A three-helix minibinder against a bacterial association-domain protein

Our starting design is a helical minibinder of 70 residues, which rests its first and third helices against a protein from Edwardsiella ictaluri annotated as containing a calcium/calmodulin-dependent protein kinase II association domain.

Target sequence: MKKIYLITVVSAWMVNPVSAATEQCVSVDPQQIAALFDQWNAALKTGDAQKVVDTYLPDAVLLPTVSAQTRYTQKERLDDFSYFLARKPVGVIDSRTIKIDCNTATDTGTYTFTFTFADRSSAAARYTFTYAWNGQTWKIATHHSSLMPSS

Starting binder: SEEERLFRELEELLQLAQFGGDFEEAERRWATLRPRAERMAKGASDRARRRLRRLMRAIEEELRLYREQQ

Predicted complex (target, then binder):
Amino acid sequence: MKKIYLITVVSAWMVNPVSAATEQCVSVDPQQIAALFDQWNAALKTGDAQKVVDTYLPDAVLLPTVSAQTRYTQKERLDDFSYFLARKPVGVIDSRTIKIDCNTATDTGTYTFTFTFADRSSAAARYTFTYAWNGQTWKIATHHSSLMPSS
Amino acid sequence: SEEERLFRELEELLQLAQFGGDFEEAERRWATLRPRAERMAKGASDRARRRLRRLMRAIEEELRLYREQQ
Repeated sequence: MKKIYLITVVSAWMVNPVSAATEQCVSVDPQQIAALFDQWNAALKTGDAQKVVDTYLPDAVLLPTVSAQTRYTQKERLDDFSYFLARKPVGVIDSRTIKIDCNTATDTGTYTFTFTFADRSSAAARYTFTYAWNGQTWKIATHHSSLMPSS
Repeated sequence: SEEERLFRELEELLQLAQFGGDFEEAERRWATLRPRAERMAKGASDRARRRLRRLMRAIEEELRLYREQQ
């Protein structure tokens, strides 16, 4: 007596919901973000424009405090800081708000530059730094500066 | 007052030069402001005159440095 059994193998494929691979967020606190300005400001004090440019991403965007020319390239930023550093600027944060997201952060506020080249004059300005994690360190992704309006 | 406006214009010119503003604009502003500043200095109080001369020297130094960087 030959019984042919058709064994239907129903593979129950457990479709796990594929979570979109979430980007791993590097751990950072506001003090570490604040320190990025201190590194940038310390680079100013060296008088070496390349050290300042090194704190920026290769594709960072700089909107300088007075010039109408947006700086899109490393060379354009280098030329800008070669000019600026000859004035021997030193920055001080006057007000600050830091917001942190996944692998990005903003530092927004006001700062005052003192120029030690001529007569130690000062100028107050508004700023935003945006930072991005590049896989190894935090770099400036954008920097906007504008003079404080006359009141 | 005219004195307050002159100081403000001189400070704005100094900042324009310090932050790398347009060089020809800075030179044009200086050409206009310098004779006004010289006239003001002759009639100013000692304190205002010292402040004025300090600003004028700083502007001249900034413009000299700007020219050297061209």

Every structure and every change in binding described here comes from computation, and none has been observed in an experiment.

On the binder's first helix, Phe19 sits in a largely hydrophobic pocket formed by the target's Thr65, Val66, Phe84, Phe113, Phe115, Ala123 and Leu147. Its neighbor Gln18 lies against the target's Phe115 and hydrogen bonds to Ser121. From the third helix, Glu61, Glu62, Leu65, Tyr66 and Gln69 cover the target's Phe117 and a helix bearing Tyr83, Ala86 and Arg87. Each step mutates the binder and compares the result with the parent sequence, the best design so far.

We begin with Gln15Glu, which is predicted to weaken binding sharply. Both side chains rest on the target's Ala123, and the binder's Leu16 even picks up contact with the target's Val66. The contacts do not explain the loss, though a negative charge may be costly to shield from water at this spot.

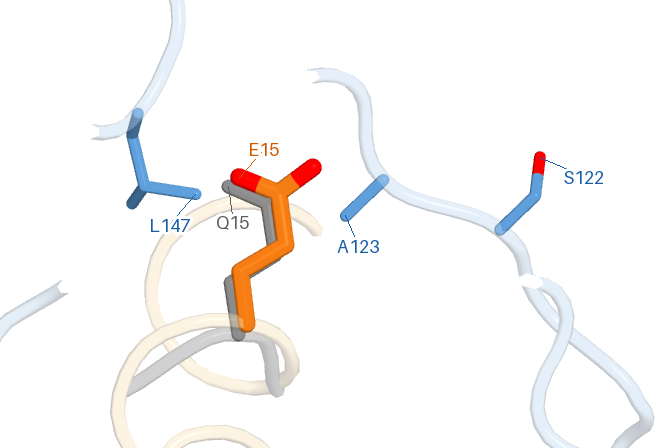
Gln15Glu beside the target's Ser122, Ala123 and Leu147, with the old side chain in gray, the new one in orange and target residues in blue. The close-ups each come from a single predicted structure, whose polar contacts are dashed; the description keeps to bonds found in a majority of the models.

Next come Leu16Tyr and Glu62Tyr together, and predicted affinity is higher. On the first helix, Tyr16 settles against the target's Val66, which leucine only grazed. On the third, Tyr62 gives up the glutamate's salt bridge to the target's Arg87 but lies against both Arg87 and Phe117, plausible partners for an aromatic ring. The backbone of binder Ala17 switches its hydrogen bond from the target's Tyr83 to Arg87, and the Gln18 backbone joins it. We cannot divide the credit between the tyrosines, and both enter the parent sequence.

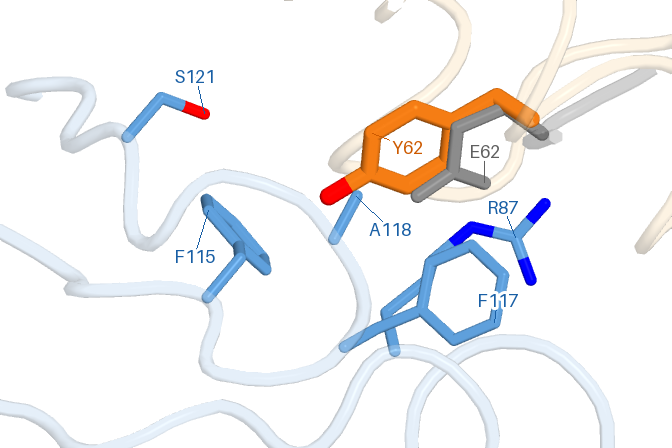
Glu62Tyr with the target's Arg87, Phe115, Phe117, Ala118 and Ser121.

Gln69Met, near the end of the third helix, ranks worse. Glutamine lies on the target's Tyr83 and hydrogen bonds to Arg87. Methionine stays on Tyr83, bonds to it through the backbone and reaches Ala86, but loses the bond to Arg87. That polar link seems to be worth more than the added nonpolar contact.

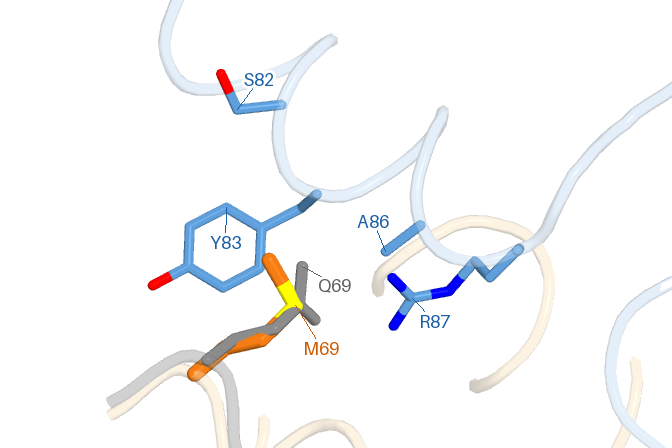
Gln69Met with the target's Ser82, Tyr83, Ala86 and Arg87.

The pair Arg8Trp and Ala17Gln is predicted to destabilize the complex. Tryptophan leans on the target's Ser150, which arginine hardly reached, while position 17 keeps its backbone bond to the target's Arg87 and adds nothing. No lost contact accounts for the result, and either mutation could be responsible.

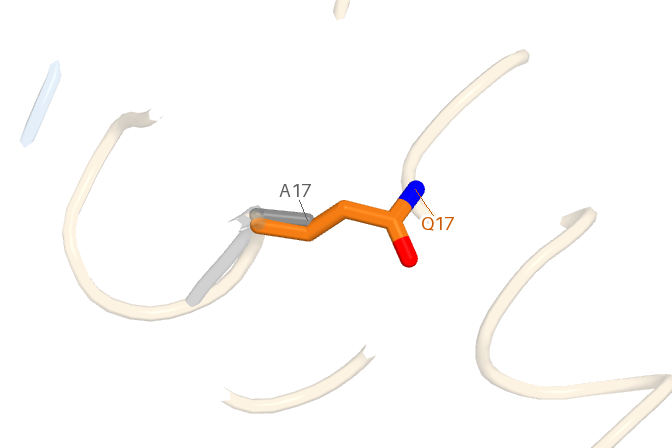
Ala17Gln, with no target residue near enough to be drawn.

With Ala17Leu alone, predicted binding is weaker. Again the backbone bond to the target's Arg87 survives, and the larger side chain finds no partner. Extra bulk appears to earn nothing here, although the contacts leave the penalty unexplained.

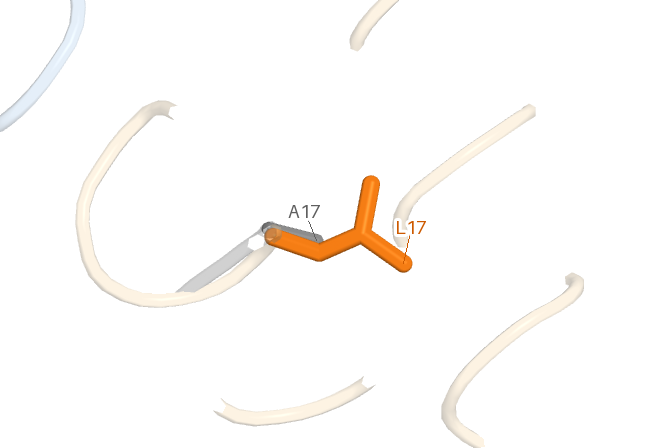
Ala17Leu, with no target residue within drawing range.

Combining Arg8Ser with Glu61Phe ranks far worse. The original residues are both peripheral, with Arg8 brushing the target's Ser150 and Glu61 brushing Phe117 and Ala118. The variant cannot be placed reliably on the target, so we have no new contacts to interpret and cannot single out either mutation.

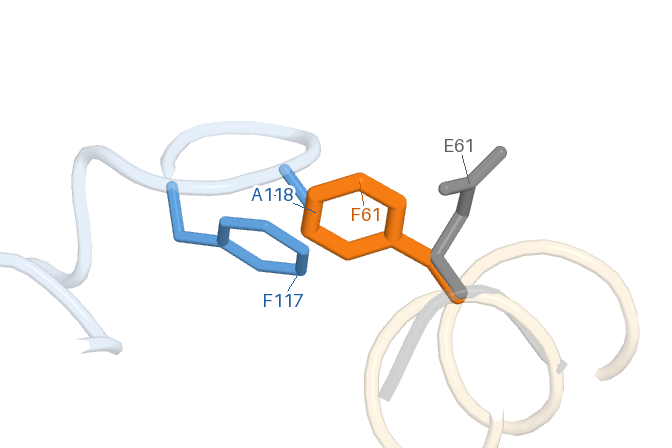
Glu61Phe, laid onto the parent's pose, beside the target's Phe117 and Ala118.

Now take Phe19Tyr with Glu61Arg, for which predicted affinity is much lower. Tyrosine occupies the same pocket as phenylalanine and adds a hydrogen bond to the backbone of the target's Ala123, while Arg61 comes to rest on the target's Ala118. Burying a hydroxyl in a snug, greasy pocket may cost more than the bond repays, but the arginine could also be at fault.

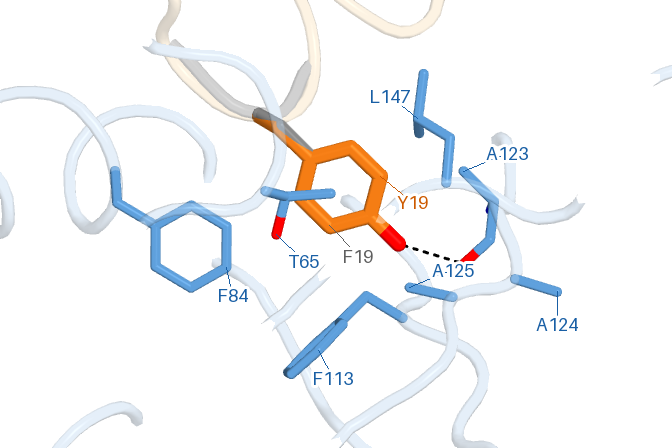
Phe19Tyr among target residues including Thr65, Phe84, Phe113, Ala123 and Leu147.

Gly20Ile, in the loop after the first helix, is predicted to strengthen binding. Glycine has no side chain and only skims the target's Val66 and Arg87, whereas isoleucine nestles against Tyr83, Phe84 and Arg87. It probably fills an unused hydrophobic space beside the main pocket. Elsewhere, binder Glu12 gains a hydrogen bond to the target's Ser150, Tyr66 sits against the target's Tyr83, and Gln69 bonds to the backbone of that tyrosine. Ile20 joins Tyr16 and Tyr62 in the parent sequence.

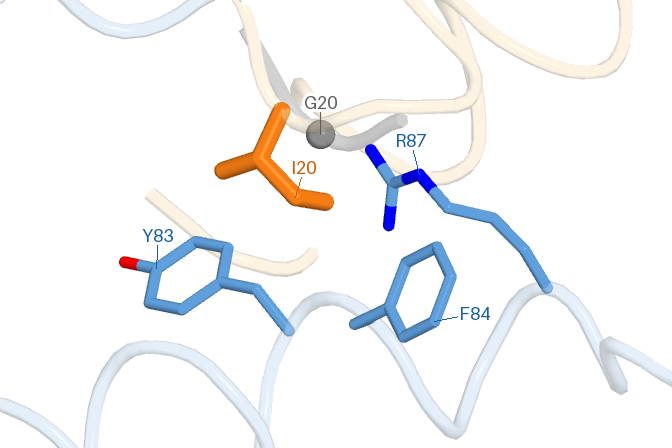
Gly20Ile with the target's Tyr83, Phe84 and Arg87.

On this parent, Gln18Leu with Glu61Met is predicted to destabilize the complex severely. The mutations replace the amide that bonds to the target's Ser121 and the glutamate that now rests on Ala118. No dependable binding arrangement emerges, so this step cannot tell us which replacement matters.

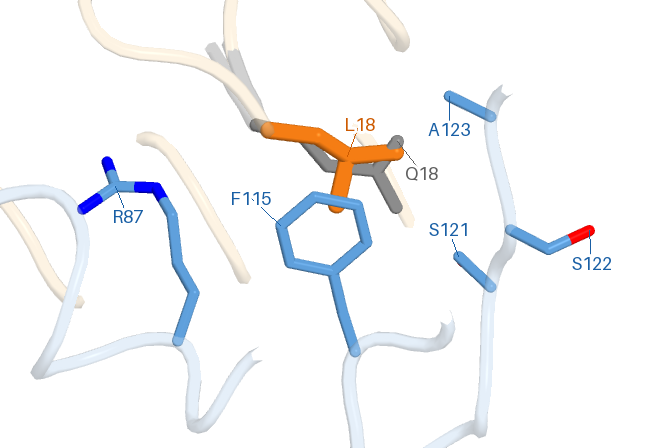
Gln18Leu with the target's Arg87, Phe115, Ser121, Ser122 and Ala123.

Gln18Leu by itself also ranks far worse. Leucine keeps the backbone bond to the target's Arg87 and touches Phe115 and Ser121, but its side chain cannot hydrogen bond to the serine. Binder residues Glu12, Gln15 and Glu61 lose their contacts too, though Gln69 finds the backbone of the target's Ser82. The glutamine may help set the position of the whole binder.

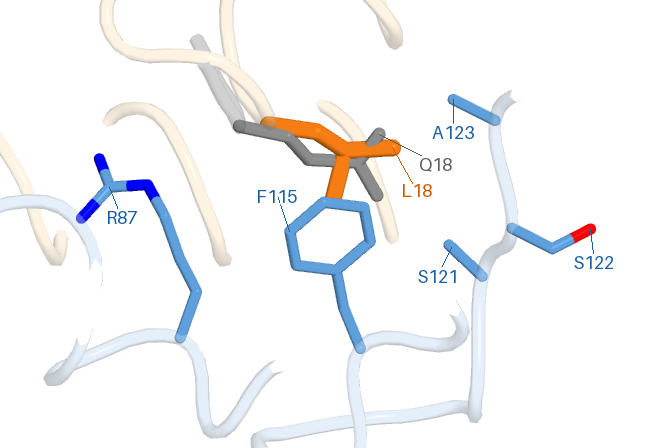
Gln18Leu as a single mutation, near the target's Phe115 and Ser121.

When Gln18Leu is paired with Phe23Pro, predicted binding is weaker. The bond to the target's Ser121 is again missing, and the binder's Gln15 and Tyr66 come away from the target's Ala123 and Tyr83, while Gln69 loses its bond to the Tyr83 backbone. Position 23, in the second helix, has no lasting target contact as either residue. The contacts do not say why this drop is milder than with Gln18Leu alone.

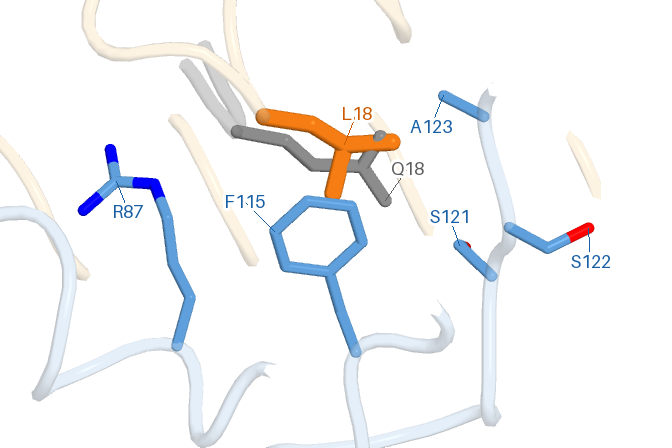
Gln18Leu in the variant carrying Phe23Pro, near the target's Arg87, Phe115 and Ser121.

Asp22Glu with Gln69Met is predicted to weaken binding. The longer loop residue at 22 just reaches the target's Ser67 and the target's own Gln69. The binder's Met69 gains Ala86 on the target but forfeits the bonds to Arg87 and the Tyr83 backbone. Binder Ile20 also picks up the target's Asp80, and Leu65 slips off Arg87.

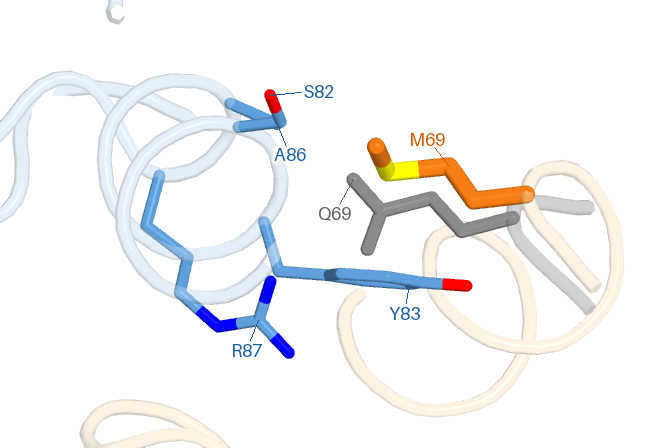
Gln69Met in the variant carrying Asp22Glu, with the target's Ser82, Tyr83, Ala86 and Arg87.

Gln69Met alone, now on the Ile20 parent, gives a lower predicted affinity. The same hydrogen bonds disappear, and a new contact between binder Arg54 and the target's Asp119 does not rescue it. Methionine has lost ground on both parents, which supports a real role for the amide.

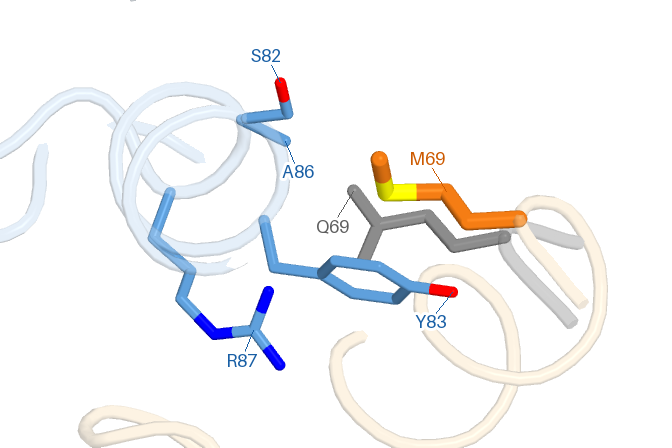
Gln69Met as a single mutation, near the target's Tyr83, Ala86 and Arg87.

Tyr62Met ranks worse than the parent sequence. Methionine touches the target's Arg87 and Phe117 just as tyrosine does, so the difference presumably lies in the quality of the contact. A flat ring can stack with a guanidinium group or another ring in a way that a flexible chain cannot.

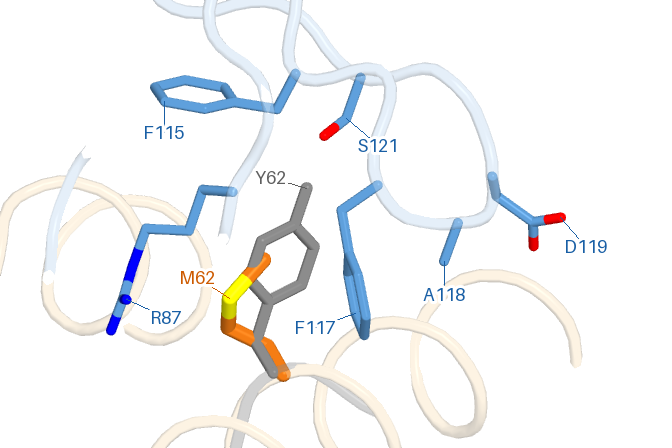
Tyr62Met with target residues including Arg87, Phe115 and Phe117.

Gln15Arg leaves predicted binding essentially unchanged. Arginine rests on the target's Ala123 and Leu147, as glutamine does in this parent, although the bonds from binder Glu12 to the target's Ser150 and from binder Gln69 to the Tyr83 backbone drop out. Set beside the earlier glutamate, this suggests that position 15 accepts positive charge more readily than negative. The parent keeps its glutamine.

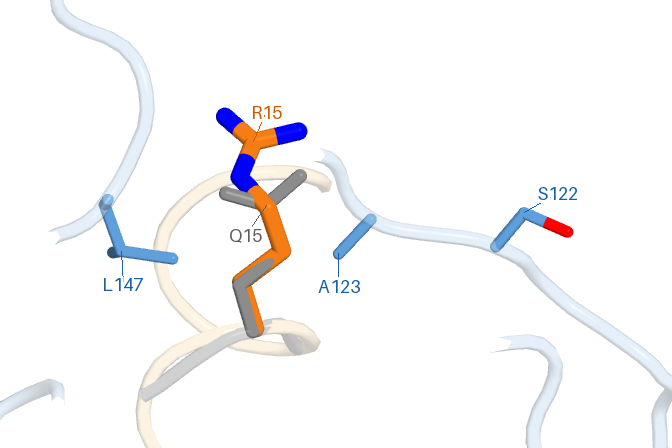
Gln15Arg with the target's Ser122, Ala123 and Leu147.

For Tyr16Arg with Tyr62Thr, predicted affinity falls steeply. Arg16 holds on to the target's Val66 and extends to Leu147, but the short threonine scarcely reaches Arg87 or Phe117. The backbones of binder residues 17 and 18 let go of Arg87, Ala17 returns to the target's Tyr83, and Glu12 loses Ser150. New contacts from binder Leu14 and Ile20 to the target's Ser121 and Ser67 do not compensate. Removing both tyrosines thus undoes the backbone bonding that arrived with them, though their separate shares remain unknown.

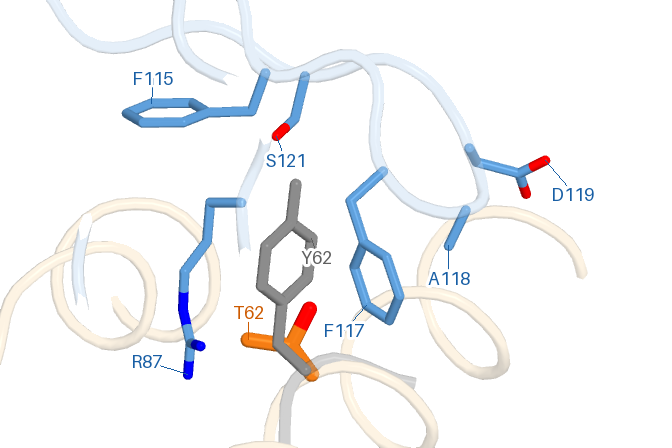
Tyr62Thr with target residues including Arg87, Phe117 and Ala118.

Gln18Lys is predicted to weaken binding greatly. Lysine preserves the glutamine's contacts with the target's Arg87, Phe115 and Ser121 and adds a bond to the Ser122 backbone, while binder Gln69 loses its bond to the Tyr83 backbone. That hardly explains so large a drop, but a positive charge may be unwelcome beside Phe115 and near Arg87. Taken with leucine, it suggests a position that needs to be both polar and neutral.

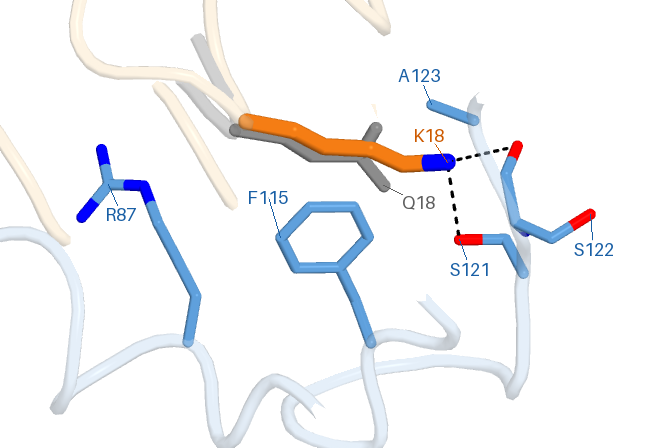
Gln18Lys with the target's Arg87, Phe115, Ser121, Ser122 and Ala123.

Glu12Lys together with Ala17Leu ranks about level with the parent sequence, which stays as it is. Lysine loses the hydrogen bond to the target's Ser150, Leu17 keeps its backbone bond to Arg87, and binder Gln69 again releases the Tyr83 backbone. The Ser150 bond therefore looks dispensable. Ala17Leu ranked worse earlier, and we cannot tell whether Lys12 offsets it or the newer parent tolerates it.

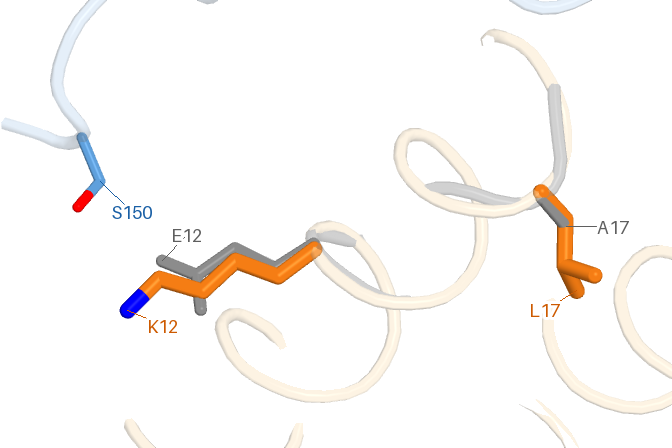
Ala17Leu and Glu12Lys, with the target's Ser150.

With Glu61Gln and Tyr62Ile, predicted binding is much weaker. Gln61 leaves the target's Ala118 and only brushes Phe117, while Ile62 keeps Arg87 but loses Phe117. The bond from binder Gln69 to the Tyr83 backbone also goes. Uncovering Phe117 is a plausible cause, though either mutation may contribute.

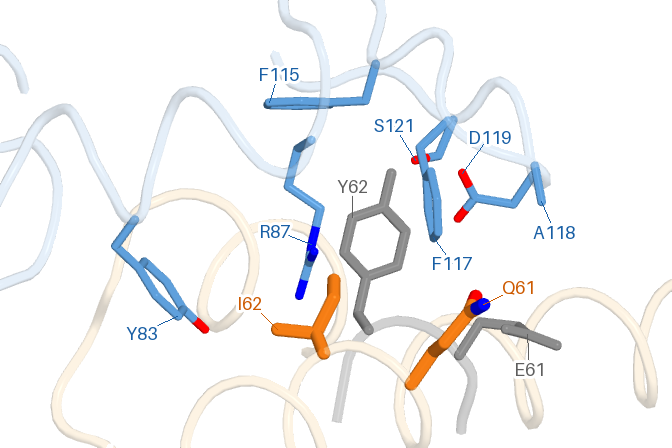
Tyr62Ile and Glu61Gln with target residues including Arg87, Phe117 and Ala118.

The best design overall carries Leu16Tyr, Gly20Ile and Glu62Tyr. It ranks far better than the start, and its interface is predicted with confidence.

Final binder: SEEERLFRELEELLQYAQFIGDFEEAERRWATLRPRAERMAKGASDRARRRLRRLMRAIEEYLRLYREQQ

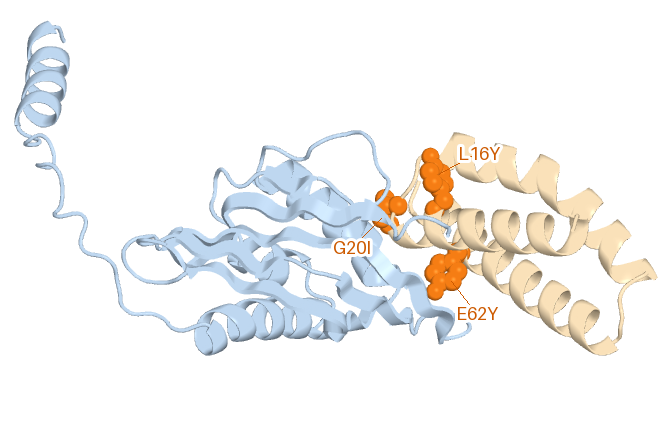
The whole final complex, with the target in pale blue, the binder in pale orange and side chains that differ from the start as orange spheres.

So what does this target want? The predictions favor a hydrophobic center, with binder Phe19 in the pocket around the target's Phe84, Phe113 and Phe115, and Ile20 beside it against Tyr83, Phe84 and Arg87. They favor an aromatic ring at binder position 62, spanning the target's Arg87 and Phe117, along with Tyr16 on the target's Val66, although Tyr16 was never tested alone. Binder Leu65 and Tyr66, never varied, complete the cover over the target's helix.

Around that center, the predictions favor neutral amides: binder Gln18 bonding to the target's Ser121, and binder Gln69 to Arg87 and Tyr83. On the binder, they argue against leucine or lysine at 18, methionine at 69, glutamate at 15 and nonaromatic residues at 62, and they show no benefit from enlarging Ala17. Tyrosine at 19 and replacements for Glu61 deserve caution, since they fared badly but appeared only in pairs. Added contacts alone are a poor guide here, and the favored designs fill hydrophobic space while keeping those glutamines in place.